# Mutations in a minibinder against a Caulobacteraceae host attachment protein

The target was a host attachment protein from Caulobacteraceae.

Target sequence: MVSPGKALFLITDGGRARLVERRNDPPRYVTFEEIDGAARLKTLREELRASPPARSFSSMTPARAAVGREDYVRPAKEAFIGEVADRAAEVCRLRGLEGVVIAAPARLIGPLRARLEGRARLAGAIRKDLTKAPDSTLGAWLDETRFNP

Starting binder sequence: LSPEEERLIRQIVAVVFEIISLMEKLKELKEQGGDSEAAQAEVRRQLREKREELIRLQAQLAEVKAANQ

In silico complex, binder last:
């Protein structure tokens, strides 16, 4: 079992992520890092636009080249999930924490757990989008991790 | 999408995320100033390699998409 004081909390909705720790004296939760997935997707689109245009390189149909932009949305969101999970595992190690607690919509719990496997101990999972919750309100959710390993 | 198209799309996304990380590293090195020129040159070399890889992957994807029509 990992106590809240020795856990790293990864809060995400798939578009943004927050890394949160529980501090003592007084007990409180503090967001110390944020990762912006929308900004990464925007830059991905910009980099793909800057590459040689499909119509100038190949006789392939323009419709397939244009549809390629939409083909990247789902993989980019999946890559973001992997990125934030990897970062959480790295920070967990750097700060000497014992495990990661994830808080996210139910659909993201599986992918986050799968990515963390072998990289960090999963100490708990909360099926709730807490991304917009102020630090001061997190205790109502994160203190319950002692019941959800 | 075919399994090959999905694989190439995932590789493309991964390469672009590496490019983004390298661009952020280069920005940080430029903001430090001082004796960071060698580190900047290495990051620029890695950026060129990744951008060349991106071009190759995009060409492969276009070929696979055409073959699957």
């Amino acid at each position: 079992m990992v106590s809240p004081g020795k856990a790293l909390f990864l809060i995400t909705d798939g578009g943004r992520a927050r890394l949160v720790e529980r501090r003592n004296d007084p007990p409180r939760y503090v967001t110390f890092e944020e990762i912006d997935g929308a900004a990464r997707l925007k830059t991905l689109r910009e980099e793909l636009r800057a590459s040689p245009p499909a119509r100038s390189f190949s006789s392939m149909t323009p419709a397939r080249a244009a549809v390629g932009r939409e083909d990247y949305v789902r993989p980019a969101k999946e890559a973001f999930i992997g990125e934030v999970a990897d970062r959480a595992a790295e920070v967990c190690r750097l700060r000497g924490l014992e495990g990661v607690v994830i808080a996210a919509p139910a659909r993201l719990i599986g992918p986050l757990r799968a990515r963390l496997e072998g990289r960090a101990r999963l100490a708990g999972a909360i099926r709730k989008d807490l991304t917009k919750a102020p630090d001061s309100t997190l205790g109502a959710w994160l203190d319950e991790t002692r019941f959800n390993p | 999408l075919s399994p090959e198209e999905e694989r190439l799309i995932r590789q493309i996304v991964a390469v672009v995320f590496e490019i983004i990380s390298l661009m952020e590293k280069l920005k940080e090195l430029k903001e430090q100033g001082g004796d960071s020129e060698a580190a900047q040159a290495e990051v620029r070399r890695q950026l060129r390699e990744k951008r060349e890889e991106l071009i190759r992957l995009q060409a492969q994807l276009a070929e696979v998409k055409a073959a699957n029509q």

All structures and outcomes below were computed with a structural model and remain unverified by experiment.

## Design 1: I9N/I12M

In the binder's first helix, I9 packed against target Y72 and P75, and I12 against Y72. With I9N/I12M, computed binding went down and no reliable pose emerged. Polar asparagine may have suited those rings poorly, although the methionine could also have contributed.

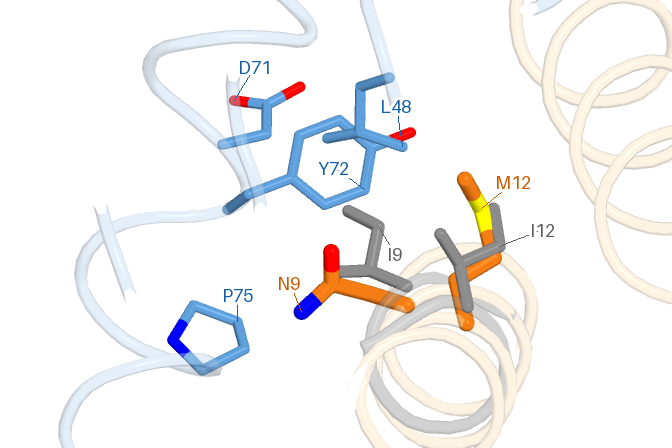
I9N/I12M overlaid on the earlier pose near target Y72 and P75, with old side chains gray, new ones orange and target residues blue. Here and below, any dashes link polar atoms that lie close in one sampled model; the description keeps to bonds found in a majority of the models.

## Design 2: E6Q/I9K/Q58N

The starting binder's I9 was changed along with E6, which had no steady partner, and Q58, which grazed target L48 and S51 from the second helix. This design was predicted to bind far worse and could not be placed with confidence. A charge at a hydrophobic contact made I9K a plausible, though unisolated, cause.

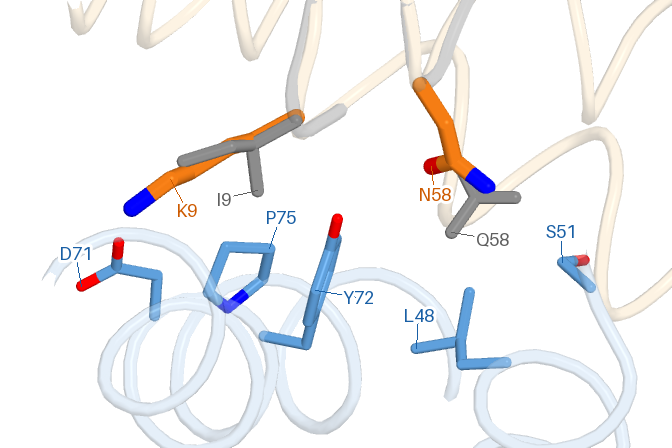
I9K and Q58N overlaid on the earlier pose, with target L48, S51, Y72 and P75.

## Design 3: F17M/I20F

Midway along the first helix, binder F17 lay against target R40 and A79, and I20 against T43. F17M/I20F ranked far below the starting design, with no dependable pose. Both positions stayed hydrophobic, which suggested that side-chain shape mattered at one or both.

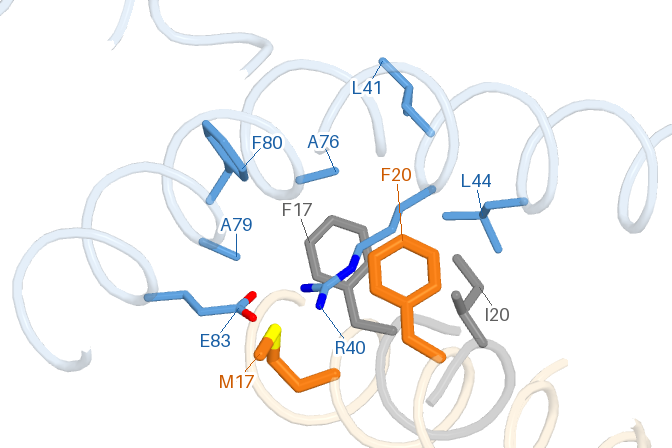
F17M/I20F among target R40, L44, A79 and F80.

## Design 4: L1A/R51K/K65R

Binder L1, at the N-terminus, had no stable contact, while R51 and K65 in the second helix formed salt bridges with target E47 and D71. Computed binding fell with L1A/R51K/K65R, and the pose became uncertain. Lysine and arginine differ in reach and hydrogen-bond geometry, so conserving charge may not have been enough.

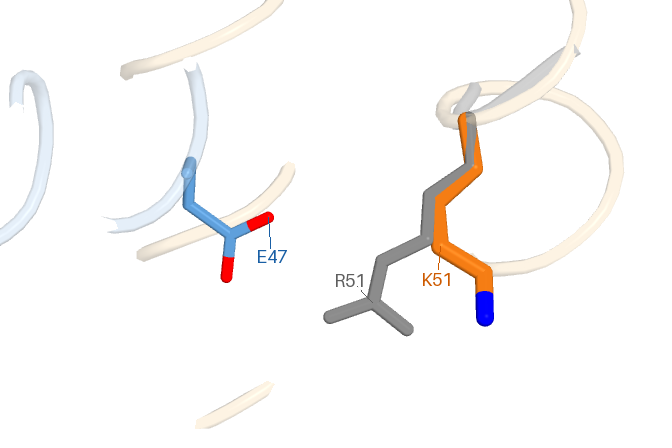
R51K overlaid on the earlier pose beside target E47.

## Design 5: R10Y

In the starting binder's first helix, R10 formed a salt bridge with target E78. R10Y was predicted to bind better and became the current lead. The tyrosine hydrogen-bonded to E78 and packed against both it and P75, apparently adding buried surface while retaining a polar link. Binder V13, L54 and I55 also gained contact with target Y72, E47 and S51, respectively.

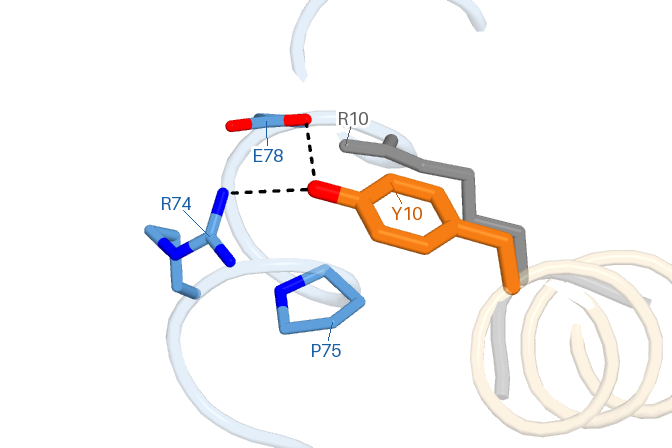
R10Y beside target R74, P75 and E78.

## Design 6: I19A

Binder I19, in the first helix, rested on target E47. Shortening it to alanine ranked lower than the current lead. A19 made no lasting contact, and binder L54 lost its packing on E47 too. The larger side chain had probably covered the glutamate's nonpolar stem and helped seat its neighbors.

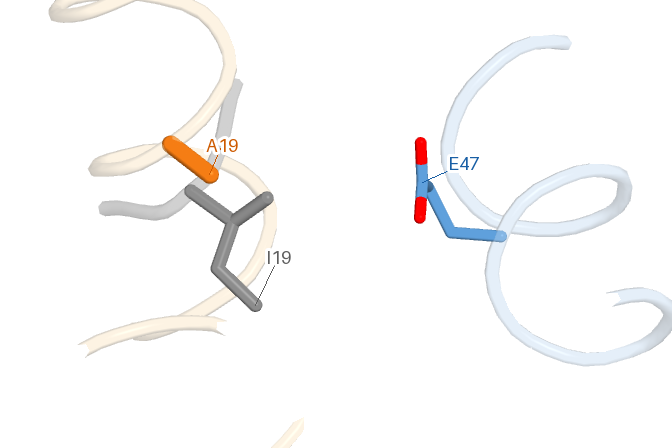
I19A opposite target E47.

## Design 7: L1H

The binder's terminal L1, still without a steady partner, was replaced by histidine. Computed binding went down. H1 only brushed target D71, while binder L54 and I55 lost their packing on target S51 and Q58 gained a hydrogen bond to it. These distant changes offered no clear explanation.

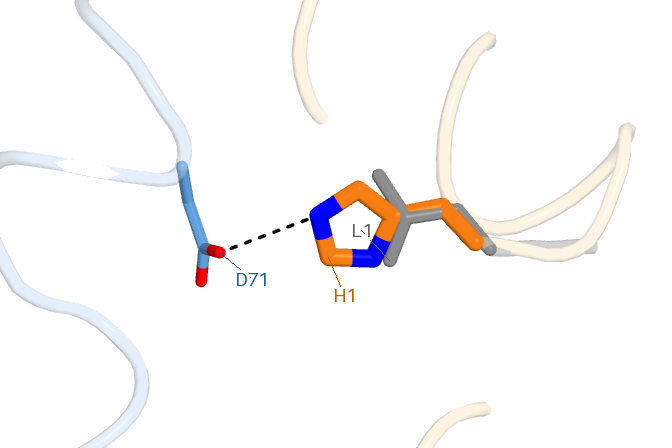
L1H near target D71.

## Design 8: R51E

R51E reversed the charge of the binder residue that paired with target E47. The design was predicted to bind worse. E51 found no stable partner, and binder I19 and L54 also came away from E47. Losing the salt bridge, perhaps with added repulsion between the glutamates, was the likely reason.

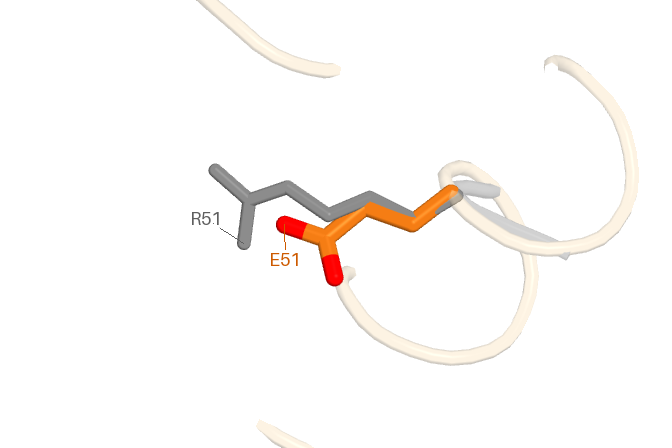
R51E with the old binder overlaid on the new pose and no target residue close enough to draw.

## Design 9: I12L/K65S/Q69Y

In the current lead, binder I12 packed on target Y72, whereas K65 and the C-terminal Q69 had no steady contacts. I12L/K65S/Q69Y ranked lower. The pose shifted: Y69 reached target T61, but L12 only skimmed L44 and Y72, and S65 grazed V67. Packing around target E47 and S51 was lost, possibly outweighing the new contact at the tail.

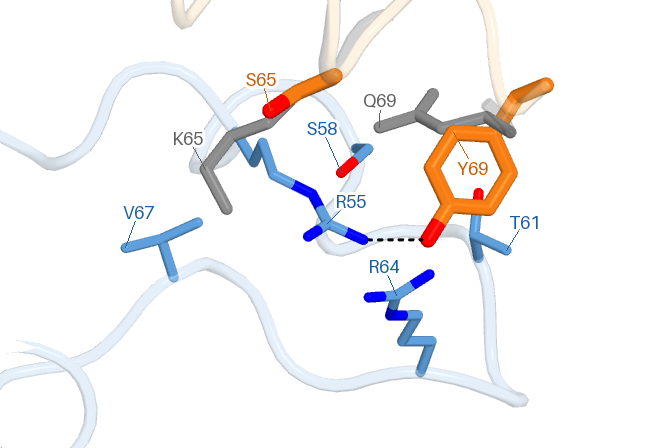
K65S and Q69Y near target T61, R64 and V67, with the old binder overlaid on the new pose.

## Design 10: L1H/E24D/E28R

Late in the first helix, binder E24 formed a salt bridge with target R40 but lay near the like-charged E83; E28 and the terminal L1 had no steady partners. With L1H/E24D/E28R, computed binding went up, making this the current lead.

D24 kept both the bridge and the acidic neighbor, H1 brushed target D71, and R28 packed against target R87 despite their shared charge. Since L1H alone had ranked lower, the gain probably involved D24, R28 or both, perhaps by reducing negative charge near target E83.

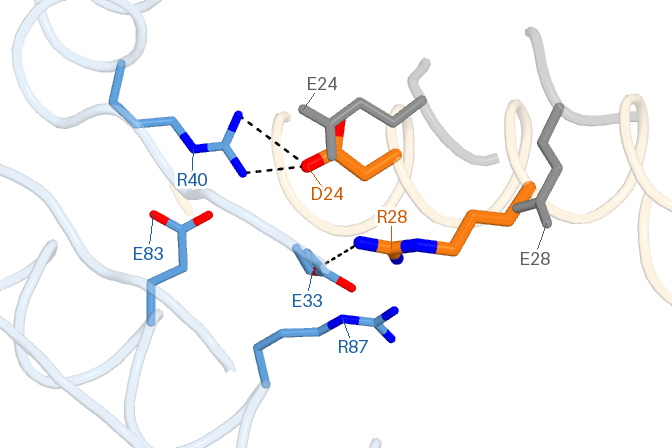
E24D and E28R with target E33, R40, E83 and R87.

## Design 11: E52A/I55V

Neither E52 nor I55, in the binder's second helix, held a steady contact in the current lead. E52A/I55V was predicted to bind better and was carried forward. V55 packed on target S51, while A52 remained free. Valine may have fitted the target loop more closely, or alanine may have stabilized the helix; their effects were not separated.

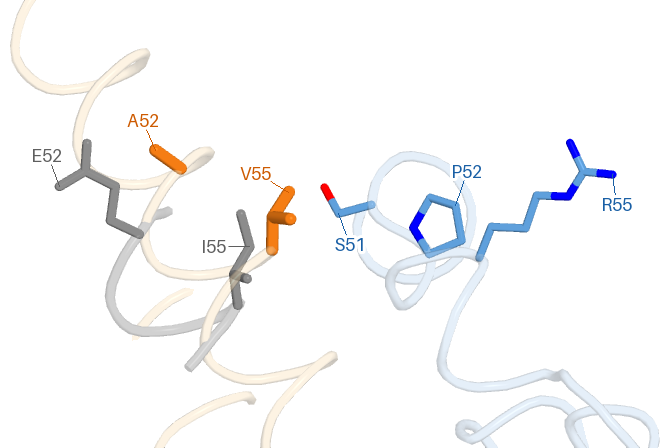
E52A/I55V facing target S51, P52 and R55.

## Design 12: V13S

Binder V13, in the first helix, nestled against target Y72, P75 and A76. Computed binding dropped sharply with V13S. The serine made only glancing contact with target L44, Y72 and P75, and binder F17 lost its packing on target F80. A small polar group probably left this hydrophobic site underfilled and was costly to bury.

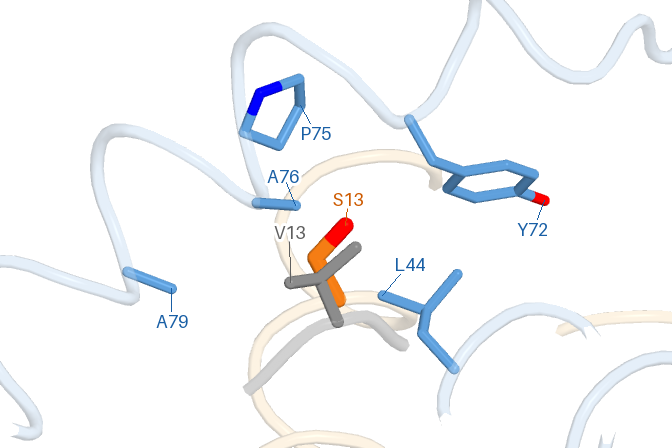
V13S surrounded by target L44, Y72, P75 and A76.

## Design 13: A59T

From the second helix, binder A59 lightly touched target P53 and A54. A59T ranked higher and became the current lead. Threonine formed a hydrogen bond to the backbone of A54. Loops often leave backbone groups available, and a short hydroxyl-bearing side chain seemed well placed to reach one.

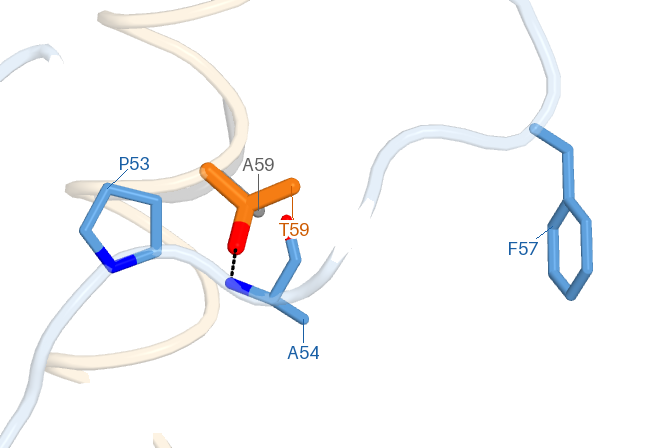
A59T beside target P53, A54 and F57.

## Design 14: E63I

Binder E63, a turn further along that helix, had no persistent target contact. E63I left computed binding about the same, and the current lead was retained. The isoleucine packed on target F57, but this peripheral contact apparently added too little to matter.

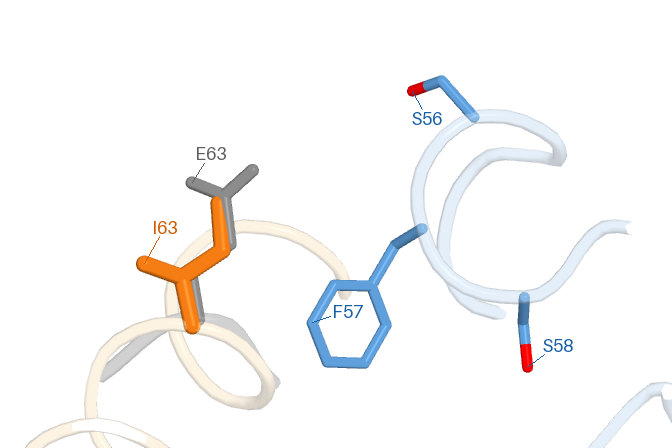
E63I near target S56, F57 and S58.

## Design 15: Y10M/K65V

Binder Y10 packed on target P75 and E78 and hydrogen-bonded to the latter, while K65 in the current lead formed a salt bridge with target D71. Y10M/K65V ranked about level and was not adopted. M10 scarcely reached E78, but V65 packed on target M60 and A65, and binder I9 and I12 regained target Y72. New packing may have offset the lost polar interactions.

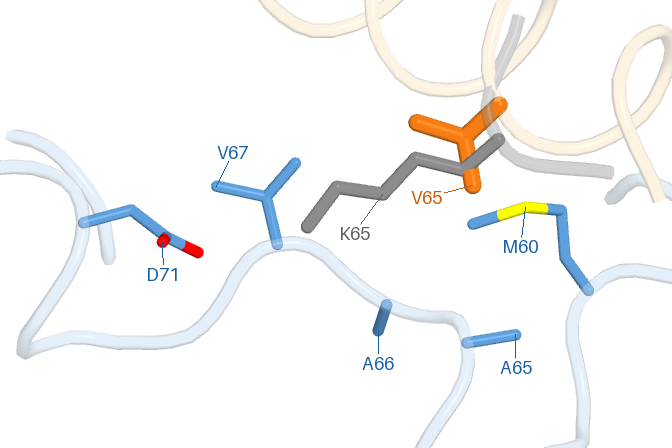
K65V among target M60, A65, V67 and D71.

## Design 16: M23Y/D24R/L54W

Binder M23 grazed target T43 and E47, D24 paired with R40, and L54 packed on E47 and S51. M23Y/D24R/L54W was predicted to bind far worse. In a shifted pose, R24 faced the like-charged R40, W54 lay on target L48 and P53, and Y23 only brushed E47. Binder H1 and I9 lost their hold on target D71. Charge repulsion and added bulk were both plausible causes.

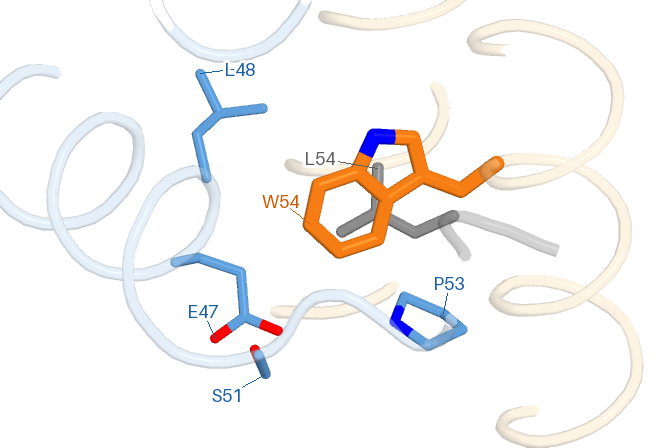
L54W with target E47, L48, S51 and P53.

## Design 17: E6L

Early in the first helix, binder E6 made light contact with target R74. With E6L, computed binding went down, so the current lead stood. Leucine found no steady partner, and binder H1 and I9 lost packing on target D71. The glutamate may have supplied a loose electrostatic attraction to R74.

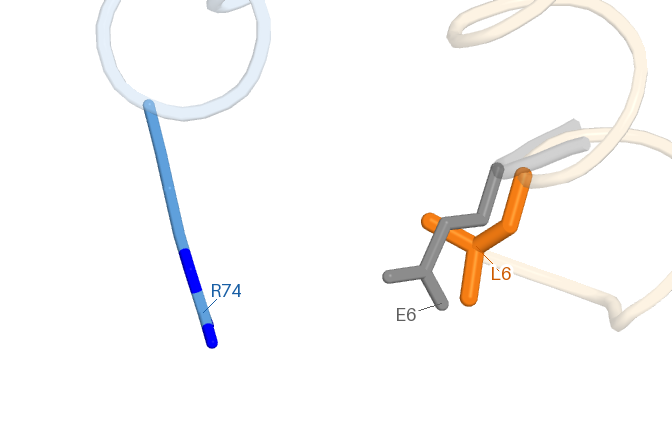
E6L near target R74.

## The final design

Design 13 was the best overall, carrying L1H/R10Y/E24D/E28R/E52A/I55V/A59T. It ranked far above the start and had a confidently predicted interface.

Final binder sequence: HSPEEERLIYQIVAVVFEIISLMDKLKRLKEQGGDSEAAQAEVRRQLREKRAELVRLQTQLAEVKAANQ

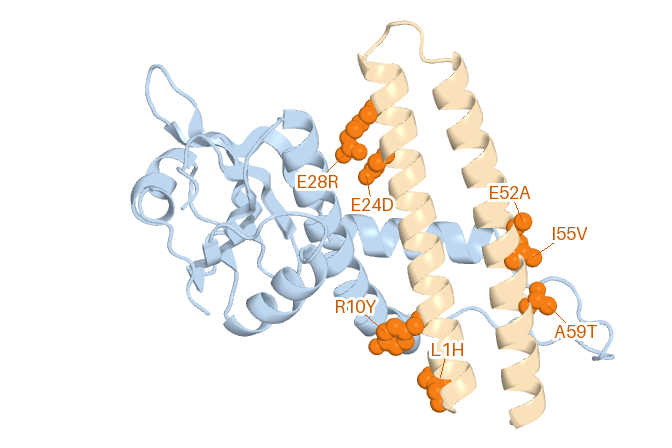
The final complex, with the target pale blue, the binder pale orange and side chains that differ from the start as orange spheres.

## What the predictions favored

The target favored a well-fitted hydrophobic face on the binder's first helix. V13 sat on target Y72, P75 and A76, F17 spanned R40, A76, A79, F80 and E83, and I19 covered E47. Binder I9, I12, V16 and I20 completed this face, though none was tested alone. At binder position 10, tyrosine was preferred to arginine against target P75 and E78.

Complementary charges bordered that face: binder R51 with target E47, D24 with R40 and, in the final model, R28 with E33. Binder E6 near target R74 was preferred to leucine. Target D71 engaged binder H1 and K65, but histidine did not help alone, and K65 could be replaced alongside Y10M with little predicted change.

Along the target's L48–A54 stretch, the predictions favored modest aliphatic groups at binder positions 54 and 55, with Q58 and T59 hydrogen-bonding to the backbone.

They argued against a small polar residue at binder position 13, truncation at 19 and an acid at 51. Combined mutations also cautioned against polar groups at 9, reshaping 17 and 20, a positive charge at 24 and bulky aromatics at 23 and 54. Extra hydrophobic contact at the rim was not enough by itself to raise computed binding.